# A minibinder on the helix and strand edge of a KEOPS subunit

The surface this binder covers belongs to a KEOPS complex subunit from Candidatus Bathyarchaeota, where a largely hydrophobic helical face runs beside the edge of a β-strand.

Target sequence: MGKARFKATIRFEAKNFRVAKAIALSVTPDNLTAPKGLKVKTMAVGRMVVSTVECNKSFETFLSTINDLIVCLQATEKSLRVV

Starting binder, 94 residues: SEAEEELLLYIAASIAVLLSRRNKDPGQEWEVTAQYEVDGNVSEKTVTIGKDAAKKSPEEAAEEAVAKVVSGKKLSKKAKKKLLELAKAQFAAQ

Folding the sequences together gives this model.
């Protein structure tokens, strides 16, 4: 695949490893099933939540995807603080 | 090339501004690594949006984020200001 591609990795530290794992599991199935040309993965590495976005579509689509991901990560993390 | 580097800086700046606008937790840091690949050549830029961003106005935080992205680059003050305005415009409609 020798085409121009956009890729970003976004990382933040969760409260603890259980929260990081819960965030990764919560955002993976429904909110990040990517359409053609997008690949979104979120995983926990210790306390770190690590998301990667790969896009072979427009830059505008890439940024929109990243915005939606950040909103979802923050909403999920906020939701899990009560637990 | 210069054009590829400018695009990478624009990508990184756009993401950094977005994170700065949304980082309202004073204890939270975000790390962003942006990558751009052309003809098998990969360029990347990493920037950290720190805890202090939540203490600043959205405008100040965005300016600081772009400053981090362009740190060490030979860009005029006019070019840096233009990059900030372009990066902010990506999300102004939101």

The binder lays its first helix across target Phe59, Phe62, Leu63, Ile66 and Ile70, and pairs its first strand with the backbone of target Lys7, Thr9 and Arg11. All structures and effects on binding described here come from computation, not experiment. Each variant is compared with its parent, the best design up to that point, and all substitutions are in the binder.

## The helical face

Ile11Val/Gln90Tyr alters an isoleucine that rests on target Phe6, Phe59 and Phe62, and a glutamine that lies against target Leu63. The modelled interface deteriorates. Val11 retains only Phe59, Tyr90 finds no stable partner, and binder Tyr10 leaves Phe59. Valine may be too short to span the aromatic cluster, though either substitution could be responsible.

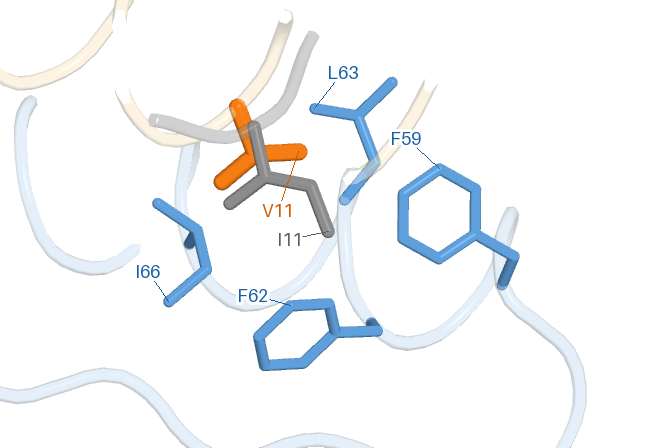
Ile11Val beside target Phe59, Phe62, Leu63 and Ile66, with the old side chain gray, the new one orange and target residues blue. In every panel, a dashed line is a polar contact in that particular model; only those that persist from model to model count as bonds in the text.

In Ile15Tyr/Glu37Tyr, the outgoing isoleucine sits on target Phe62 and Ile66, while the glutamate grazes target Arg5. Predicted affinity falls sharply. The binder shifts, placing Tyr15 on target Ile70 and Tyr37 on target Lys3, and binder Ile11 loses target Phe6 and Phe59. A bulky ring at 15 plausibly cannot fit where isoleucine did.

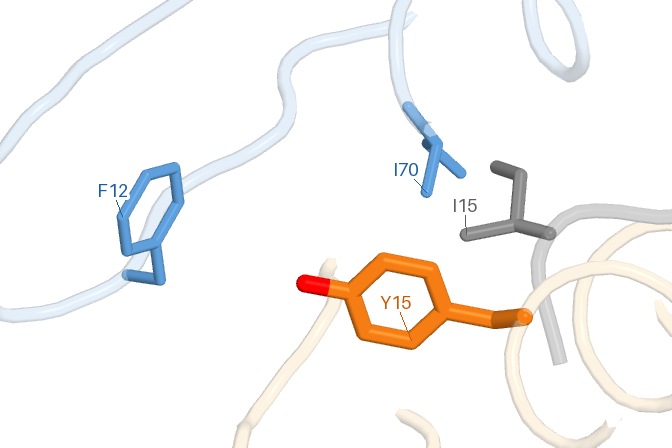
Ile15Tyr with target Phe12 and Ile70, the old binder superposed on the new pose.

Tyr10Phe/Arg22Phe/Val32Ala replaces a tyrosine on target Phe59, an arginine that covers target Ile70 and Val71 and has a backbone-mediated hydrogen bond with target Gln74, and a valine brushing target Thr9. The combination is expected to hurt. Both phenylalanines keep the old neighbors, and Ala32 makes only light contact. The hydrogen bond is gone, however, and binder Gln90 leaves target Leu63. Lost polar bonding or a smaller residue at 32 could contribute.

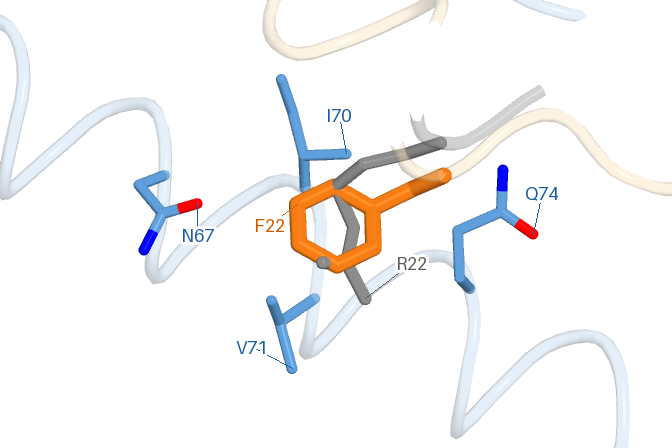
Arg22Phe with target Asn67, Ile70, Val71 and Gln74.

## The loop, the strand and the adjoining core

Gly27Thr/Ala34Val changes a loop glycine with no lasting target contact and a strand alanine just within reach of target Lys7 and Ala8. Predicted affinity rises, and this variant becomes the parent. Thr27 stays clear of the target, while Val34 also skims target Phe62. Binder Leu7 gains target Phe59, and binder Ile11 and Ile15 gain target Leu63. Valine favors β-strands and may help seat the neighboring helix, although its effect cannot be separated from that of Thr27.

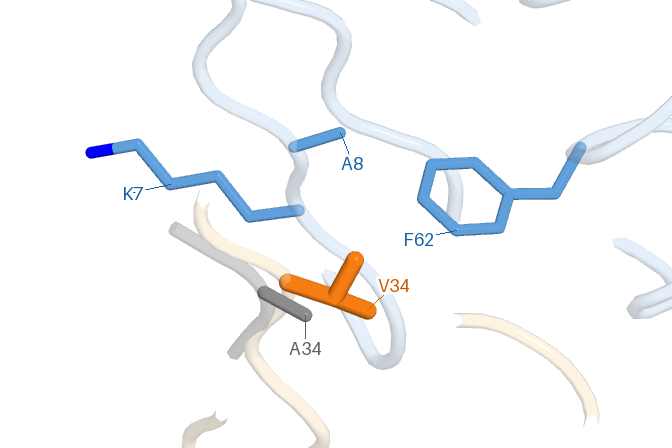
Ala34Val with target Lys7, Ala8 and Phe62.

Asp25Lys/Pro26Thr removes an aspartate that forms a salt bridge with target Arg81 but lies near the like charge of target Glu77, together with a proline that has no regular target partner. The pair is predicted to be damaging. Lys25 scarcely reaches Arg81, Thr26 makes no steady contact, and binder Ile11 and Ile15 release target Leu63. The cost could lie in the lost bridge or in a loop loosened without its proline.

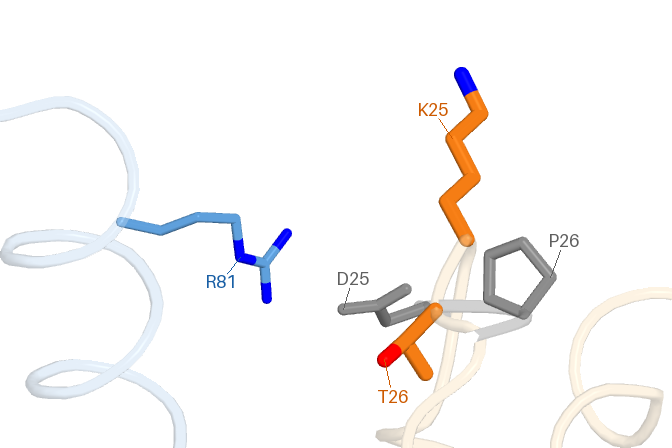
Asp25Lys/Pro26Thr near target Arg81.

Ile11Val/Phe91Tyr involves Ile11, now on target Phe6, Phe62 and Leu63, and a phenylalanine on target Leu63 and Asn67. This is expected to hurt. Val11 touches target Phe59 and Phe62 but misses Phe6, and Tyr91 disengages. Both variants carrying Val11 lack the Phe6 contact, which suggests that reach matters here, though neither isolates the substitution.

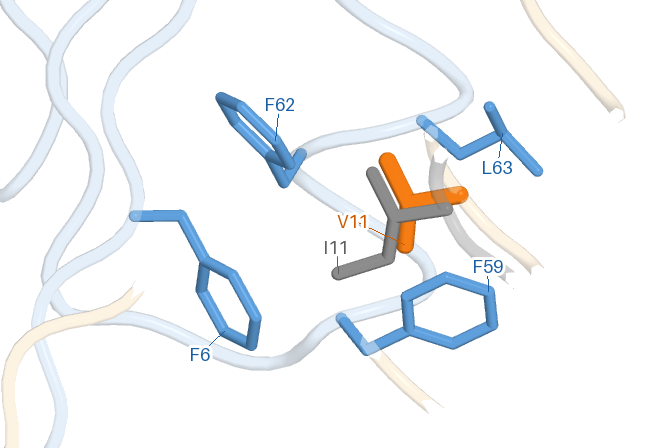
Ile11Val with target Phe6, Phe59, Phe62 and Leu63.

Glu29Asp/Val34Gln exchanges two lightly engaged residues: the glutamate borders target Arg11, Phe12 and Glu13, and the valine borders target Lys7, Ala8 and Phe62. The modelled interface deteriorates severely. No reliable binding pose emerges, so new contacts cannot be assigned. One possibility is that a long, polar glutamine is poorly accommodated beside Phe62.

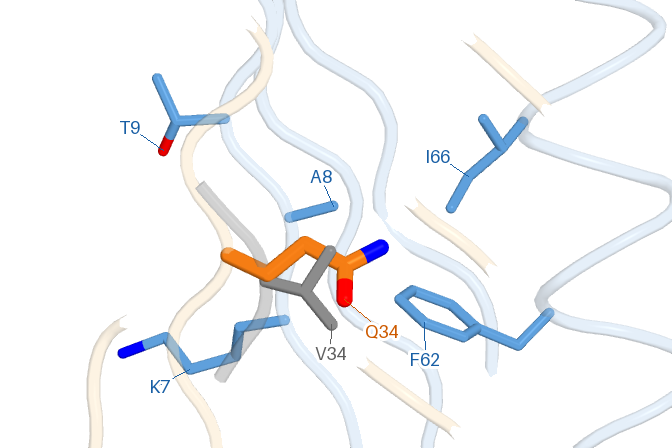
Val34Gln with target Lys7, Ala8, Thr9, Phe62 and Ile66.

## The rim of the helical contact

Leu7Ile/Gln90Asp modifies a leucine against target Phe6 and Phe59 and the glutamine on target Leu63. It is predicted to be tolerated, without gain, and the parent stays. Neither new residue holds a contact, and binder Ile11, Ile15 and Phe91 also leave Leu63. These contacts may be dispensable, but the structure does not explain why losing them costs so little.

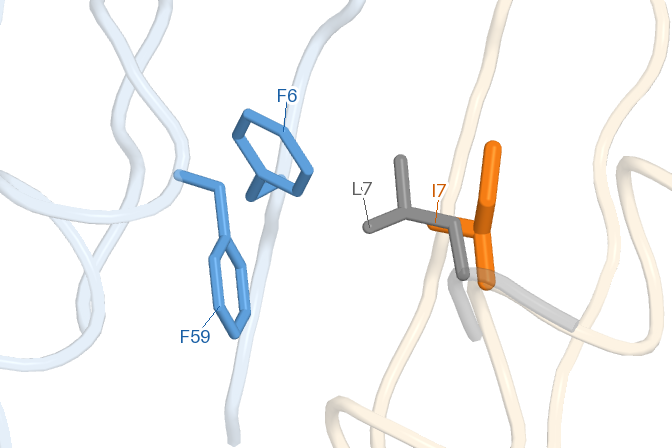
Leu7Ile with target Phe6 and Phe59.

Gln94Thr shortens the binder's terminal residue, which lies against target Asn67 and hydrogen-bonds to it. Predicted affinity is essentially unchanged, and the substitution is not kept. Thr94 has no stable partner. A hydrogen bond at a chain end is probably worth little, since water can readily replace it.

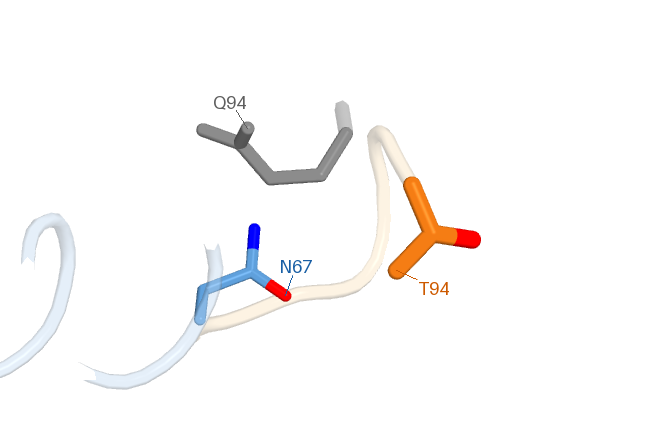
Gln94Thr near target Asn67.

## The paired strands and their surroundings

Tyr36Phe strips the hydroxyl from a ring resting on target Phe6. It is predicted to be neutral, and the parent is retained. Phe36 keeps Phe6 and adds target Ala4, suggesting that the contact depends on nonpolar surface and has no need of the hydroxyl.

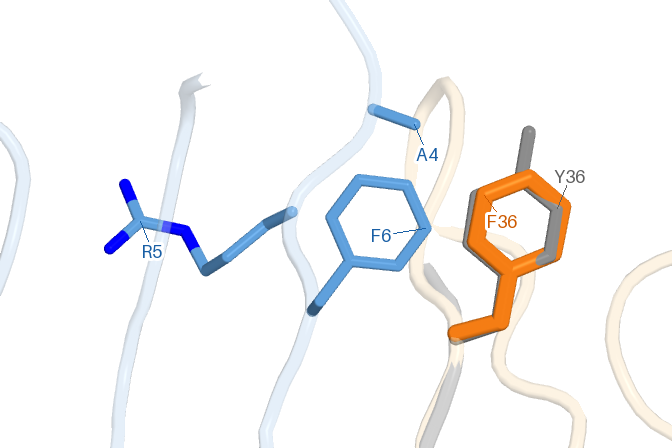
Tyr36Phe with target Ala4, Arg5 and Phe6.

Val17Tyr/Gln35Glu/Tyr36Ile changes a helix valine with no steady target contact, a glutamine that pairs its backbone with target Lys7 and leans on it, and the tyrosine on target Phe6. The modelled interface improves, and all three substitutions pass into the new parent. Tyr17 remains off the target, Glu35 preserves the backbone pairing, and Ile36 keeps Phe6. Binder Glu37 gains a salt bridge with target Arg5, and binder Arg22 a hydrogen bond to target Asn67. Added negative charge beside a basic strand and isoleucine's preference for β-structure are both plausible contributors.

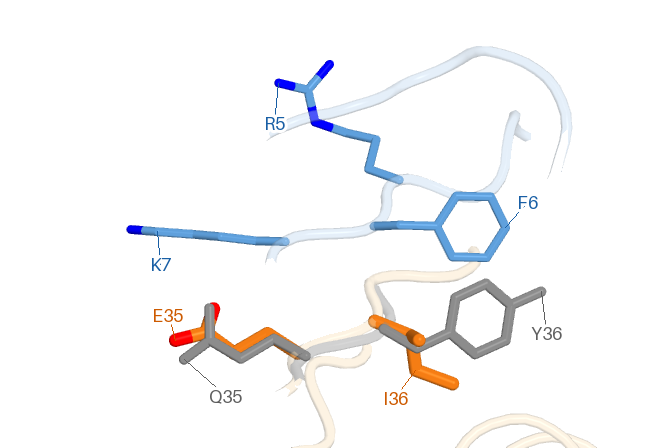
Gln35Glu/Tyr36Ile with target Arg5, Phe6 and Lys7.

Ala13Gln enlarges a residue of the first helix that makes no consistent target contact. Predicted affinity falls steeply. Gln13 reaches target Phe59, but binder Ile11 loses target Phe6, Phe59 and Phe62. The larger side chain apparently reseats the helix, gaining contacts elsewhere at the expense of its central packing.

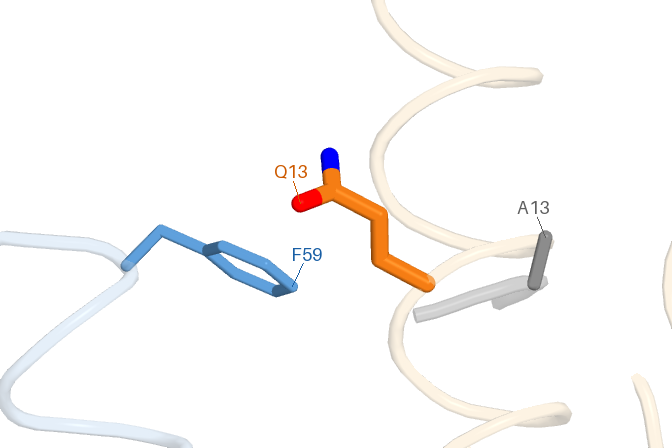
Ala13Gln near target Phe59, the old binder superposed on the new pose.

Leu19Lys/Glu31Phe/Glu37Arg replaces a leucine on target Ile70 and the glutamates that form salt bridges with target Arg11 and Arg5, respectively. It is predicted to be highly damaging. The backbone pairing survives and Phe31 lies against Arg11, but both bridges vanish, and Lys19 trades Ile70 for target Gln74. Arg37 also sets a positive charge opposite Arg5. Poorer charge matching and lost hydrophobic packing may both count.

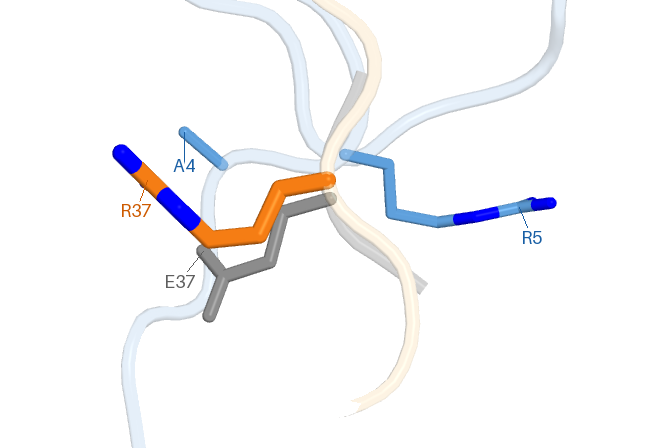
Glu37Arg with target Ala4 and Arg5.

Trp30Tyr shrinks the ring that sits between the target's strand and helix, on target Ile10, Phe12, Leu73 and Gln74. This single change is expected to hurt badly. Tyr30 holds only Phe12, and binder Arg22 loses its hydrogen bond to target Asn67. Tryptophan's broad, fused rings seem necessary to bridge a gap that tyrosine cannot.

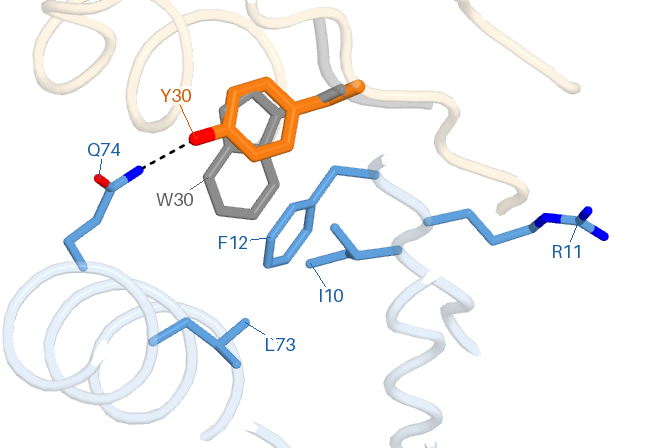
Trp30Tyr with target Ile10, Arg11, Phe12, Leu73 and Gln74.

Glu35Met/Asp39Arg removes two acidic residues, one backbone-paired with target Lys7 and the other skirting target Met1 and Gly2. The modelled interface deteriorates greatly. Met35 keeps the pairing and packs against Lys7, and Arg39 remains marginal, yet binder Ile11 loses target Phe6, Phe59 and Phe62. A more positive binder may suit this basic edge poorly, but the local contacts do not explain the rearranged helix.

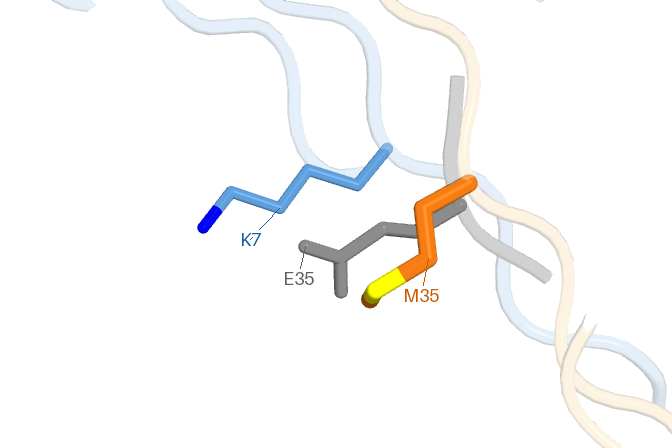
Glu35Met beside target Lys7.

Asp25Lys, now made alone, reverses the charge of the loop residue that forms a salt bridge with target Arg81. It is predicted to be advantageous and is carried forward. Lys25 hardly touches Arg81, but the surrounding loop engages: binder Asn23 meets target Gln74, binder Thr27 meets Arg81, and binder Gln28 hydrogen-bonds to target Glu77. Giving up the bridge may let the loop settle more favorably. The earlier loss with Asp25Lys/Pro26Thr could therefore reflect the missing proline, although the parents also differ.

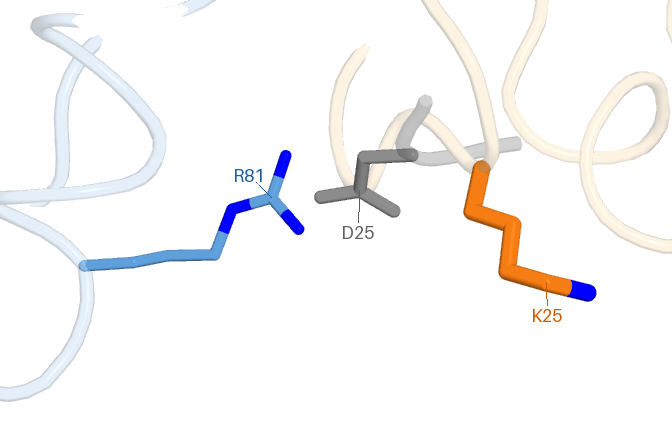
Asp25Lys near target Arg81.

## The assembled interface

The best design carries Val17Tyr/Asp25Lys/Gly27Thr/Ala34Val/Gln35Glu/Tyr36Ile. Its predicted affinity is far above that of the starting binder, and its interface is modelled with confidence.

Final binder: SEAEEELLLYIAASIAYLLSRRNKKPTQEWEVTVEIEVDGNVSEKTVTIGKDAAKKSPEEAAEEAVAKVVSGKKLSKKAKKKLLELAKAQFAAQ

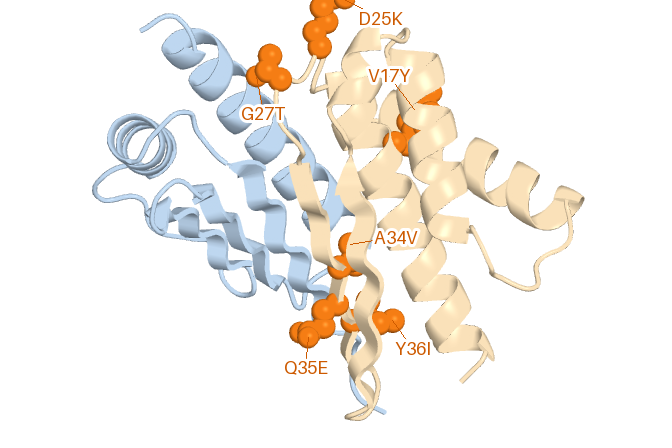
The final complex, with the target pale blue, the binder pale orange and side chains that differ from the start as orange spheres.

The predictions favor a binder that covers the helical face with aliphatic side chains: Ile11 on target Phe6, Phe59 and Phe62, Ile15 on target Phe62 and Ile66, and Leu19 on target Ile70. The clearest single requirement is the large aromatic Trp30, against target Ile10, Phe12 and Leu73.

Along the strand, they favor continuous backbone pairing, with binder glutamates at 31, 35 and 37 opposite target Arg11, Lys7 and Arg5. A small hydrophobic residue suits binder position 34, and aromatic or aliphatic side chains both serve at 36. Much of this evidence comes from combined substitutions. The binder's loop fares best with Lys25 and an intact Pro26, while the contacts of binder Leu7, Gln90 and Gln94 appear expendable.

The changes to avoid, on these predictions, are smaller side chains at binder positions 11 and 30, added bulk at 13 or 15, a long polar residue at 34, and positive charge facing the target's basic strand.